# Reading the helix face of HPr: a nanobody interface review

One arginine sets the character of this site. It lies on a helix of the phosphocarrier protein HPr from bacteria, a small protein that relays phosphate during sugar uptake, and the starting nanobody reaches it from all three CDRs and the framework. Every structure and every verdict on binding below comes from computation, not from an experiment.

Target, HPr: MTERTVTVTNQAGIHTRPASIIVRTASNFEAEIIIQRGAYEINGKSVIGVMTLAAEQGVELTLRADGPDESEALAALADLFARGFGETAPDESSANDDS

Starting nanobody: DVQLVESGGGLVQPGGSLRLSCAASGDLSSDSSMGWYRQAPGKQRELVATITSNGYRMYADSVKGRFTISRDNAKNTVYLQMNSLRPEDTAVYYCNALDYIGTTTVREYWGQGTLVTVSS

Predicted complex (target, then binder):
């Protein structure tokens, strides 16, 4: 069993689209996938479970994987979180300048 | 310190193919992922494809089945094979790398971008 801490980085948090991406990705692996928020644990292969996390930007989660491909599963899932599920913040551009 | 250098962009007709390359200069850790983003004029940058350190590949739905990402360990290079190109694939394509260092640090690197124009 392997685990890894991730943070929700995208502005919108884990709404329906990120939840679907997480579940599809997790479902490609044989390992059992658990996502933990504090004391709450949910099945990472369940869209309803993932949506129940109600994870907003900045929330820290623990990913746990147990199975023959657990390392591959964690790497794939952690990369999704790190990349914000491909979602860009509305204001990602330009030099930050307040006069 | 890591630099990413893209190549392979250009002008191609619809239905054509291009292969993008991105070479990393410097040392990415063994726990790194590489990928491609693109940005069309007037649009937000979007994720195109990624490949993890373990070889797990992901694709945007819009390119699935047409684009293939691959990685050459000997050359520390990631490739994007783009087939069946469409005008809507026209964009600047950016190489990206995430380098996972320890359990808590992620370093992000970007290439300069290479232009792909698909025009009939």
């Amino acid at each position: 069993m392997t685990e890894r801490t991730v943070t929700v980085t995208n502005q919108a948090g884990i709404h329906t689209r990120p939840a679907s991406i997480i579940v599809r990705t997790a479902s490609n692996f044989e390992a059992e996938i658990i996502i933990q928020r504090g004391a709450y644990e949910i099945n990472g292969k369940s869209v309803i479970g993932v949506m129940t996390l109600a994870a907003e930007q900045g929330v820290e989660l623990t990913l746990r994987a147990d199975g023959p491909d657990e390392s591959e599963a964690l790497a794939a899932l952690a990369d999704l979180f790190a990349r914000g599920f491909g979602e860009t913040a509305p204001d990602e551009s330009s030099a930050n300048d307040d006069s | 310190d890591v630099q990413l250098v893209e190549s392979g962009g250009g002008l191609v007709q619809p239905g054509g193919s291009l292969r993008l390359s991105c070479a990393a200069s410097g040392d990415l850790s063994s726990d790194s992922s590489m990928g491609w983003y693109r940005q069309a004029p007037g649009k937000q940058r979007e994720l195109v494809a990624t490949i993890t350190s373990n070889g797990y590949r992901m694709y945007a739905d819009s390119v699935k089945g047409r684009f293939t990402i691959s990685r050459d360990n000997a050359k520390n290079t990631v490739y994007l094979q783009m087939n069946s190109l469409r005008p809507e694939d026209t964009a600047v394509y950016y190489c990206n790398a995430l380098d996972y260092i320890g359990t808590t640090t992620v370093r992000e690197y970007w290439g300069q971008g290479t232009l792909v124009t698909v025009s009939s």

Numbering runs sequentially along each chain. The arginine is target Arg83. Binder Ser33, Tyr37 and Asn96 hydrogen-bond to it, while Thr50 and Leu98 pack against it. Nearby, Tyr100 lies over target Ala82, and Tyr56 sits among Thr25, Asn28, Phe29 and Ala76. Each mutant is compared with the baseline, the best design so far.

## Arg83 and the CDR2 tip

The first mutant is Gly35Ser/Asn54Ile/Tyr100Trp. In the baseline, Gly35 (CDR1) only grazes target Arg83, Asn54 (CDR2) packs on Glu72, and Tyr100 (CDR3) hydrogen-bonds to Asp79 and packs on Ala82. Affinity annotation (Gly35Ser/Asn54Ile/Tyr100Trp): a large predicted decline from the baseline, which stays as it is. The model finds no dependable placement, so no new contacts can be read. Added bulk at 35 and 100 may be part of the reason, but the three replacements are not separated.

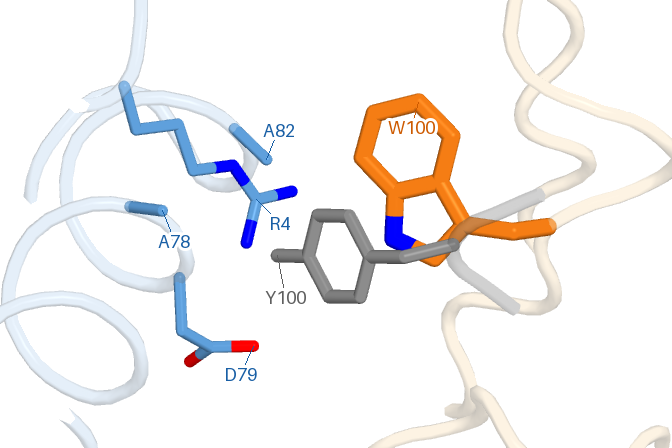
Tyr100Trp, with the old side chain in gray, the new one in orange, and target residues Arg4, Ala78, Asp79 and Ala82 in blue. The close-ups each come from a single predicted structure, whose polar contacts are dashed; the discussion ignores those that don't recur across predictions.

The next mutant, Asn54Arg/Tyr56Ile, works entirely in CDR2. Asn54 packs on target Glu72; Tyr56 packs on Thr25, Phe29 and Ala76 and hydrogen-bonds to Asn28. The mutant's affinity is estimated to be close to that of the baseline, which is kept. The binder shifts on the target. Arg54 forms salt bridges with Asp69 and Glu72, packs on Phe29, and hydrogen-bonds to the backbone of Asn28, while Ile56 keeps only packing on Asn28 and Phe29. Arginine's charge suits this acidic patch and may offset what the tyrosine gave.

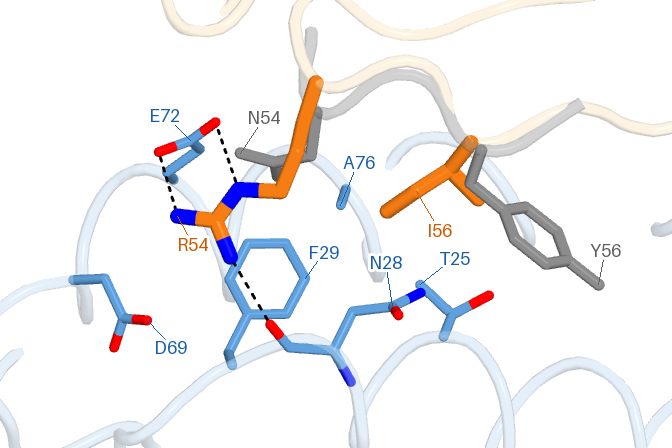
Asn54Arg and Tyr56Ile, with the old binder laid onto the new pose, near target residues Thr25, Asn28, Phe29, Asp69, Glu72 and Ala76.

Thr50His/Asn96Glu changes two residues that meet target Arg83: Thr50 (CDR2) by packing, Asn96 (CDR3) by a hydrogen bond. Introduced into this binder, the pair is predicted to be a severe setback for binding, and the baseline does not change. No trustworthy pose emerges. Glutamate should attract an arginine, so simple charge does not explain the result.

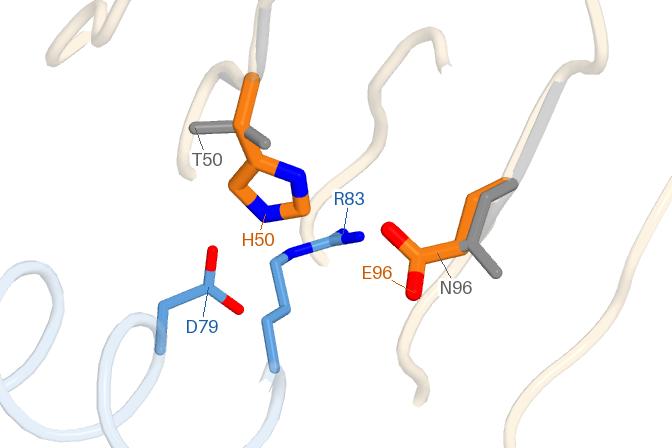
Thr50His and Asn96Glu, laid onto the earlier design's pose, near target residues Asp79 and Arg83.

## The aromatic contacts on the helices

Tyr56Leu/Asn96Leu/Tyr100Lys alters three contact residues together. Tyr56 has its packing and its hydrogen bond to target Asn28, Asn96 its hydrogen bond to Arg83, and Tyr100 its hydrogen bond to Asp79 and packing on Ala82. Should the binder carry all three, its affinity is predicted to fall sharply; the baseline stands. The new side chains have no reliable position. Leucine cannot hydrogen-bond through its side chain, which probably costs the links to Asn28 and Arg83.

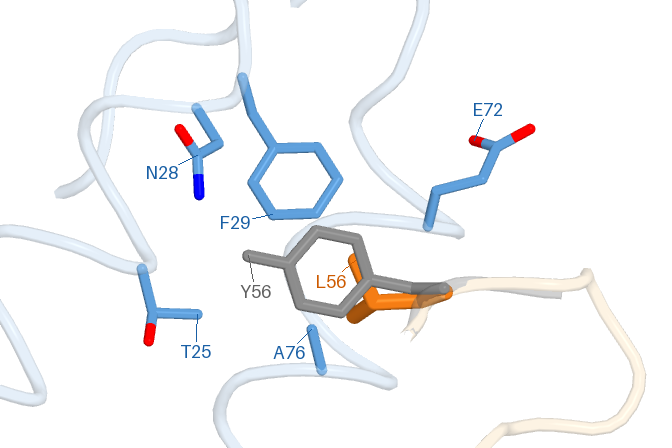
Tyr56Leu, laid onto the earlier design's pose, near target residues Thr25, Asn28, Phe29, Glu72 and Ala76.

In Asp31Gly/Leu98Glu, the CDR1 aspartate forms a salt bridge with target Arg4, and the CDR3 leucine packs on Ala82 and Arg83. With both replacements, the binder is predicted to hold the target far less firmly, so neither is carried forward. Again the model commits to no pose. Placing a charge where leucine meets Ala82 is a plausible cause, though the loss of Asp31 is not ruled out.

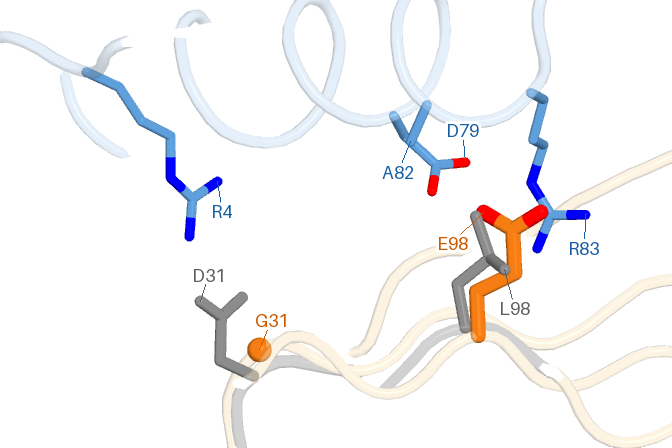
Leu98Glu and Asp31Gly, laid onto the earlier design's pose, near target residues Arg4, Asp79, Ala82 and Arg83.

Asn54Thr/Tyr100Phe makes two smaller changes. Asn54 packs on target Glu72; Tyr100 hydrogen-bonds to Asp79 and packs on Ala82. The short version for Asn54Thr/Tyr100Phe: likely better binding, and both replacements enter the baseline. Thr54 still packs on Glu72. Phe100 gives up the hydrogen bond but packs on Ala78 and Ala82. Elsewhere, Thr52 gains packing on Ala75 and Leu47 loses Gly86. A purely apolar ring may suit the alanines better, although the gain cannot be assigned to one replacement.

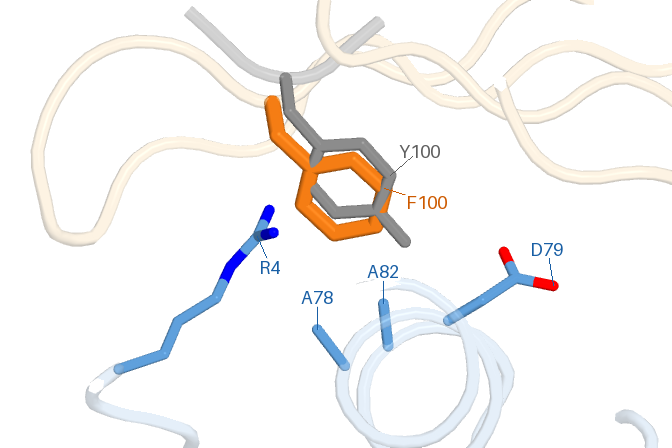
Tyr100Phe near target residues Arg4, Ala78, Asp79 and Ala82.

## The CDR3 loop over the helix

Leu98Pro/Thr104Pro puts two prolines into CDR3. Leu98 packs on target Ala82 and Arg83; Thr104 has no steady contact. Affinity annotation (Leu98Pro/Thr104Pro): a large predicted decline from the baseline, which is unchanged. No pose can be trusted here. Proline restricts the backbone, so the loop may no longer adopt the shape it needs.

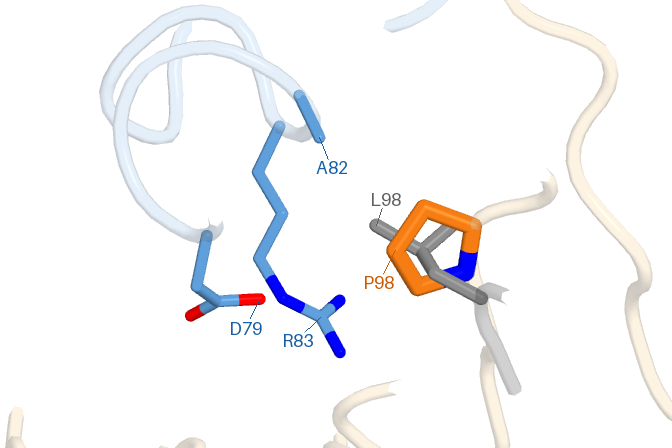
Leu98Pro near target residues Asp79, Ala82 and Arg83.

Tyr56Leu/Thr104Ser returns to the CDR2 tyrosine, with its packing on target Thr25, Phe29 and Ala76 and its hydrogen bond to Asn28. Thr104 still has no steady partner. The mutant's affinity is estimated to be lower than that of the baseline, which remains. The binder shifts: Leu56 only grazes Phe29 and Ala76, Ser104 lightly meets Thr5, and Thr52 loses Ala75. Leucine has neither the aromatic ring nor the hydroxyl of tyrosine, a likely reason for the thinner contact.

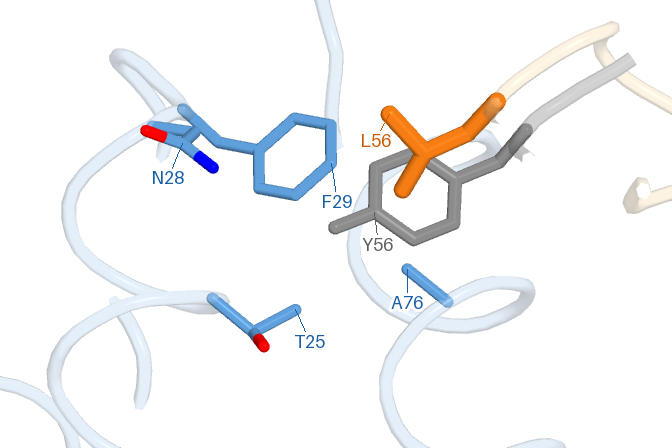
Tyr56Leu near target residues Thr25, Asn28, Phe29 and Ala76.

Ser33Arg/Phe100Gln changes CDR1 and CDR3. Ser33 hydrogen-bonds to target Asp79 and Arg83 and packs on Asp79; Phe100 packs on Ala78 and Ala82. Introduced into this binder, the pair is predicted to be a severe setback for binding, and the baseline holds. The model offers no dependable contacts. An arginine close to Arg83 may be repelled by its like charge, but the glutamine could matter as well.

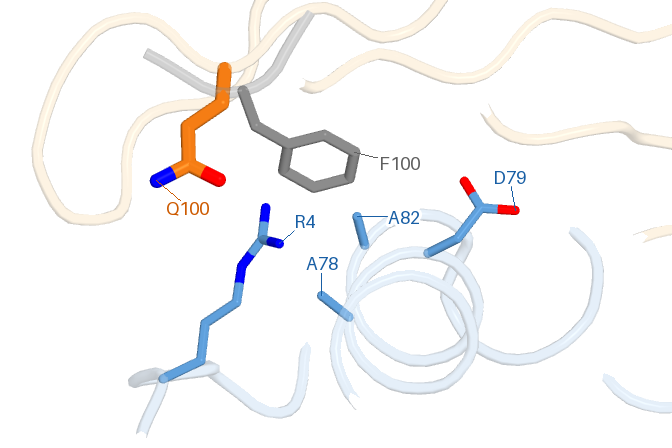
Phe100Gln, laid onto the earlier design's pose, near target residues Arg4, Ala78, Asp79 and Ala82.

Tyr56Gly/Phe100Tyr strips the side chain that meets target Thr25, Asn28, Phe29 and Ala76, and restores the original tyrosine over Ala78 and Ala82. Should the binder carry both, its affinity is predicted to fall sharply; the baseline is retained. No firm pose results. Since Tyr100 is already present in the starting design, the empty position 56 is the likelier cause.

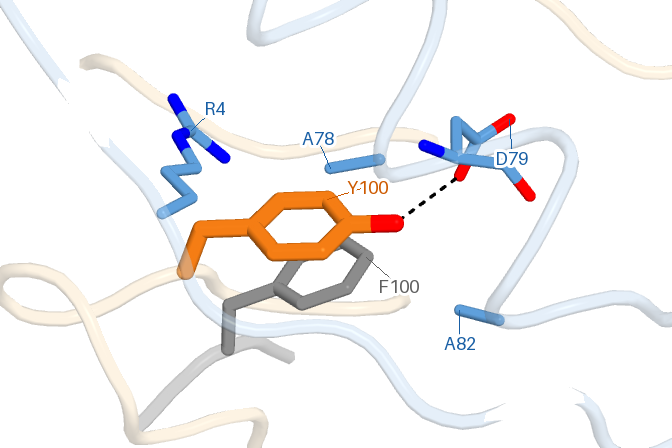
Phe100Tyr near target residues Arg4, Ala78, Asp79 and Ala82.

## The C-terminal loop and the edge strand

Asn96Ile/Glu108Ser affects both ends of CDR3. Asn96 hydrogen-bonds to target Arg83; Glu108 has no steady contact. With the two replacements, the binder is predicted to hold the target more firmly, and both join the baseline. The pose shifts. Ile96 packs on Pro90, and Ser108 hydrogen-bonds to Ser94 and to the backbone of Asp91. Tyr37 now packs on Ala89 and Pro90 and hydrogen-bonds to the backbone of Thr88, while the hydrogen bonds from Ser33 and Tyr37 to Arg83 and the Asp31 salt bridge with Arg4 are lost. Removing a negative charge beside acidic Asp91 and Glu92 may help, but the two replacements are not isolated.

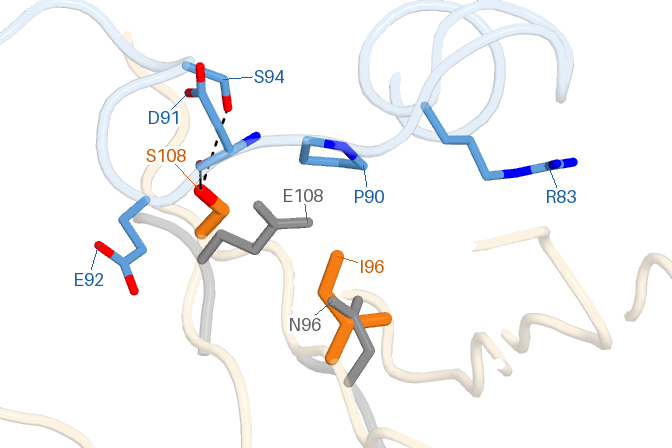
Glu108Ser and Asn96Ile near target residues Arg83, Pro90, Asp91, Glu92 and Ser94.

Thr104Val/Ser108Leu tests the same end of the loop. Thr104 now packs on target Thr5, and Ser108 has its hydrogen bonds to Ser94 and the Asp91 backbone. The short version for Thr104Val/Ser108Leu: likely much worse binding, with the baseline left alone. The pose is not reliable enough to read. Leucine's side chain cannot replace serine's hydrogen bonds, which may explain the loss.

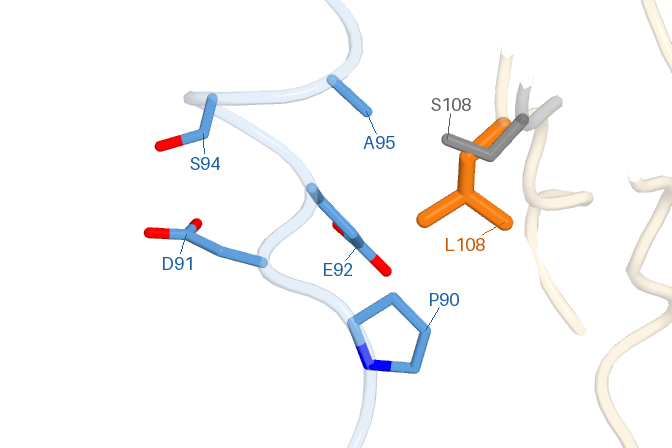
Ser108Leu near target residues Pro90, Asp91, Glu92, Ser94 and Ala95.

Ile96Asn/Thr103Arg/Arg107Leu restores the original Asn96 and adds two CDR3 changes. Ile96 packs on target Pro90, Thr103 pairs backbone to backbone with Thr5, and Arg107 only brushes Ala95. Affinity annotation (Ile96Asn/Thr103Arg/Arg107Leu): a predicted improvement over the baseline, which takes up all three. Asn96 hydrogen-bonds to Arg83 again, as do Ser33 and Tyr37. Arg103 keeps the backbone pairing and adds a salt bridge with Glu3; Leu107 packs on Ser93. Leu98 regains Ala82, while Thr50 loses a hydrogen bond to Asp79. The opposite charges of Arg103 and Glu3 offer one likely reason, without proving which replacement matters most.

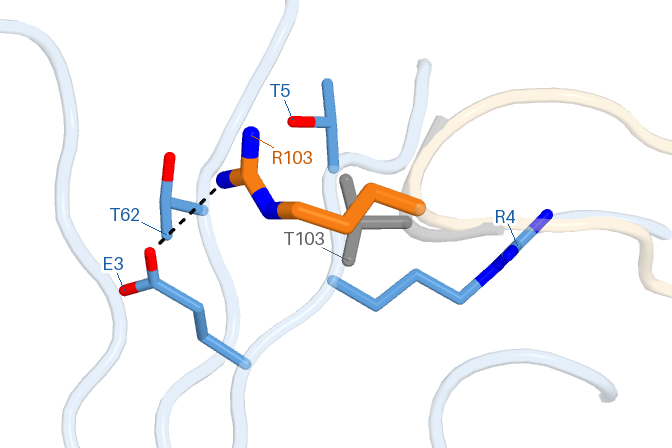
Thr103Arg near target residues Glu3, Arg4, Thr5 and Thr62.

## From Arg83 to the C-terminal loop

Gly35Lys/Asn96Trp/Phe100Leu changes a glycine that grazes target Arg83, the asparagine that hydrogen-bonds to it, and the phenylalanine, which now packs on Arg4, Ala78, Asp79 and Ala82. The mutant's affinity is estimated to be far lower than that of the baseline, which stays. No stable picture of the contacts appears. Lysine brings a like charge towards Arg83, one possible cause among three changes.

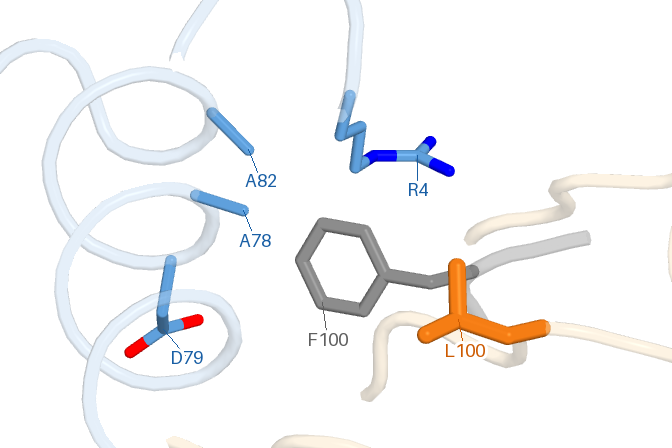
Phe100Leu, laid onto the earlier design's pose, near target residues Arg4, Ala78, Asp79 and Ala82.

Thr52Ile/Ser108Tyr pairs CDR2 with CDR3. Thr52 packs on target Asp79. Ser108 hydrogen-bonds through its side chain to the backbone of Asp91, and its own backbone bonds to Ser93. Introduced into this binder, the pair is predicted to be a severe setback for binding, so the baseline persists. Ile52 adds packing on Ala75 and Ala76, but Tyr108 gives up the Asp91 and Ser93 bonds for one to the backbone of Ala82. Leu98 loses Pro90 and Leu107 loses Ser93. Tyrosine is much larger than serine and may not fit beside this loop.

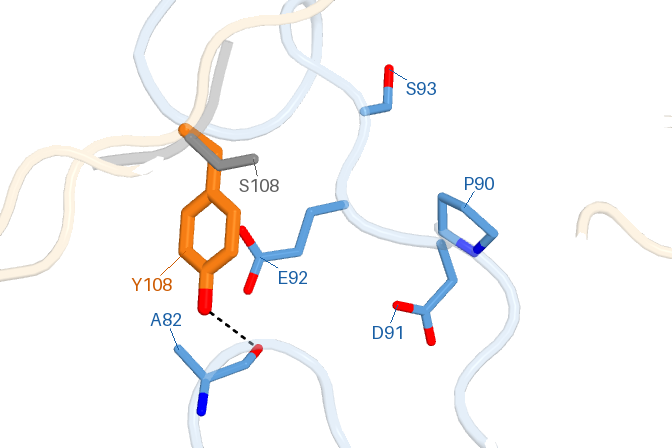
Ser108Tyr near target residues Ala82, Pro90, Asp91, Glu92 and Ser93.

Asn96Asp/Thr104Leu starts from the hydrogen bond between Asn96 and target Arg83 and the packing of Thr104 on Thr5. Should the binder carry both, its affinity is predicted to fall sharply; the baseline is kept. Yet Asp96 forms a salt bridge with Arg83, and Leu104 still packs on Thr5. The losses lie nearby: Arg103's backbone pairing with Thr5, Leu107's packing on Ser93, and Ser108's bond to the Asp91 backbone. The contacts at the edited positions do not explain the size of the drop.

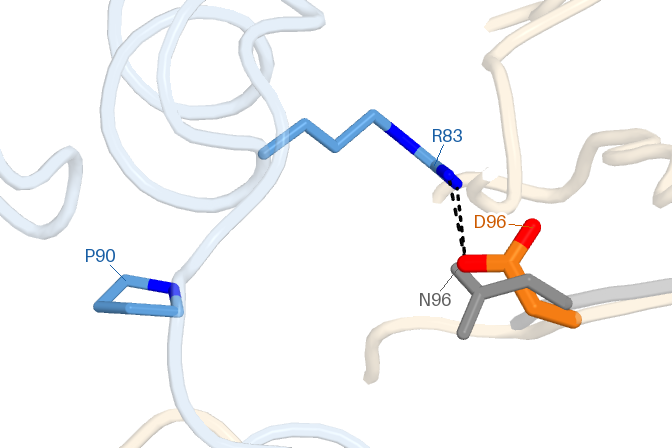
Asn96Asp near target residues Arg83 and Pro90.

Tyr56Leu/Asn96Asp/Arg103Pro touches the tyrosine's contacts with target Thr25, Asn28, Phe29 and Ala76, the hydrogen bond to Arg83, and Arg103's salt bridge with Glu3 and backbone pairing with Thr5. With all three, the binder is predicted to hold the target far less firmly, and the baseline remains. Leu56 reaches only Ala76, Asp96 forms a salt bridge with Arg83, and Pro103 just grazes Thr5. Thr50 gains a hydrogen bond to Asp79, but Gly102 loses its backbone bond to Arg4. Proline has no charge to offer Glu3, which probably contributes.

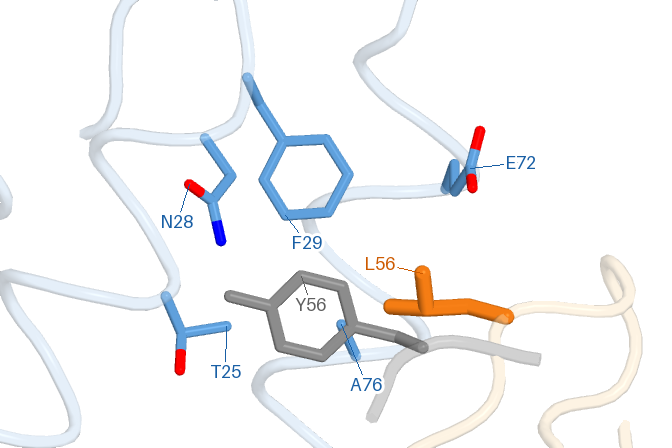
Tyr56Leu near target residues Thr25, Asn28, Phe29, Glu72 and Ala76.

Tyr56Thr/Asn96Val replaces the same CDR2 tyrosine, with its four target partners, and the asparagine that hydrogen-bonds to Arg83. The short version for Tyr56Thr/Asn96Val: likely much worse binding, and the baseline stands. Thr56 packs only on Ala76, and Val96 barely meets Arg83 and Pro90. Tyr37 also loses its hydrogen bond to Arg83, and Leu107 its packing on Ser93. Threonine is probably too small to span the tyrosine's contacts.

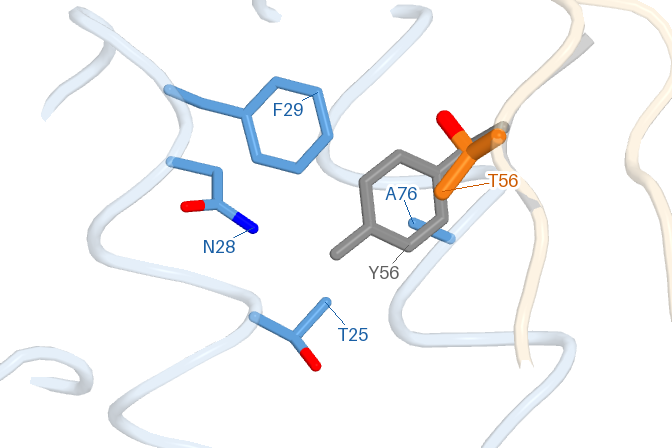
Tyr56Thr near target residues Thr25, Asn28, Phe29 and Ala76.

The baseline at this point is the overall best design. It carries Asn54Thr, Tyr100Phe, Thr103Arg, Arg107Leu and Glu108Ser, with Asn96 as in the start, and its predicted binding is far better than the starting design's.

Final nanobody: DVQLVESGGGLVQPGGSLRLSCAASGDLSSDSSMGWYRQAPGKQRELVATITSTGYRMYADSVKGRFTISRDNAKNTVYLQMNSLRPEDTAVYYCNALDFIGRTTVLSYWGQGTLVTVSS

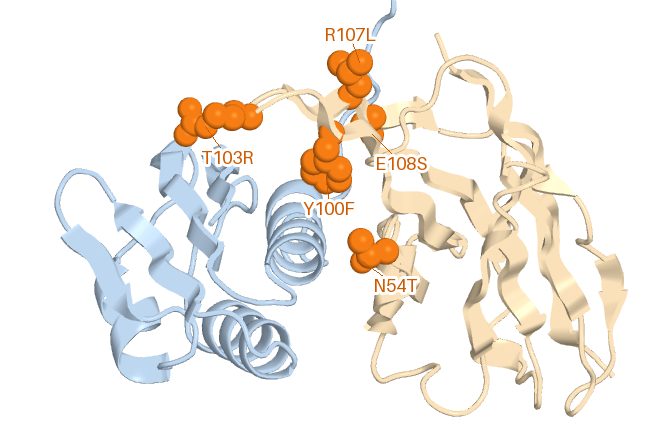
The whole final complex, with the target in pale blue, the binder in pale orange, and the side chains that differ from the start as orange spheres.

## What this target wants from a binder

The predictions favor a polar cluster around target Arg83, with Ser33, Tyr37 and Asn96 all hydrogen-bonding to it. At 96, a salt bridge from aspartate is no substitute in the mutants tried. Isoleucine appears in one improved mutant, but only alongside Glu108Ser.

Position 56 favors tyrosine, which combines aromatic packing with a hydrogen bond to target Asn28. Leucine, glycine and threonine all appear in mutants with weaker predicted binding; isoleucine breaks even only beside Asn54Arg. Position 100 favors phenylalanine over the alanines, and position 98 an apolar leucine.

Along the edge strand, an arginine at 103 suits target Glu3. By the C-terminal loop, a small, uncharged serine at 108 suits Asp91 and Ser93, with leucine at 107 beside it.

The predictions argue against prolines in CDR3, extra positive charge near Arg83 from positions 33 or 35, and bulky side chains at 108. Most of these cautions come from combined replacements, so single changes are the clearest way to test them.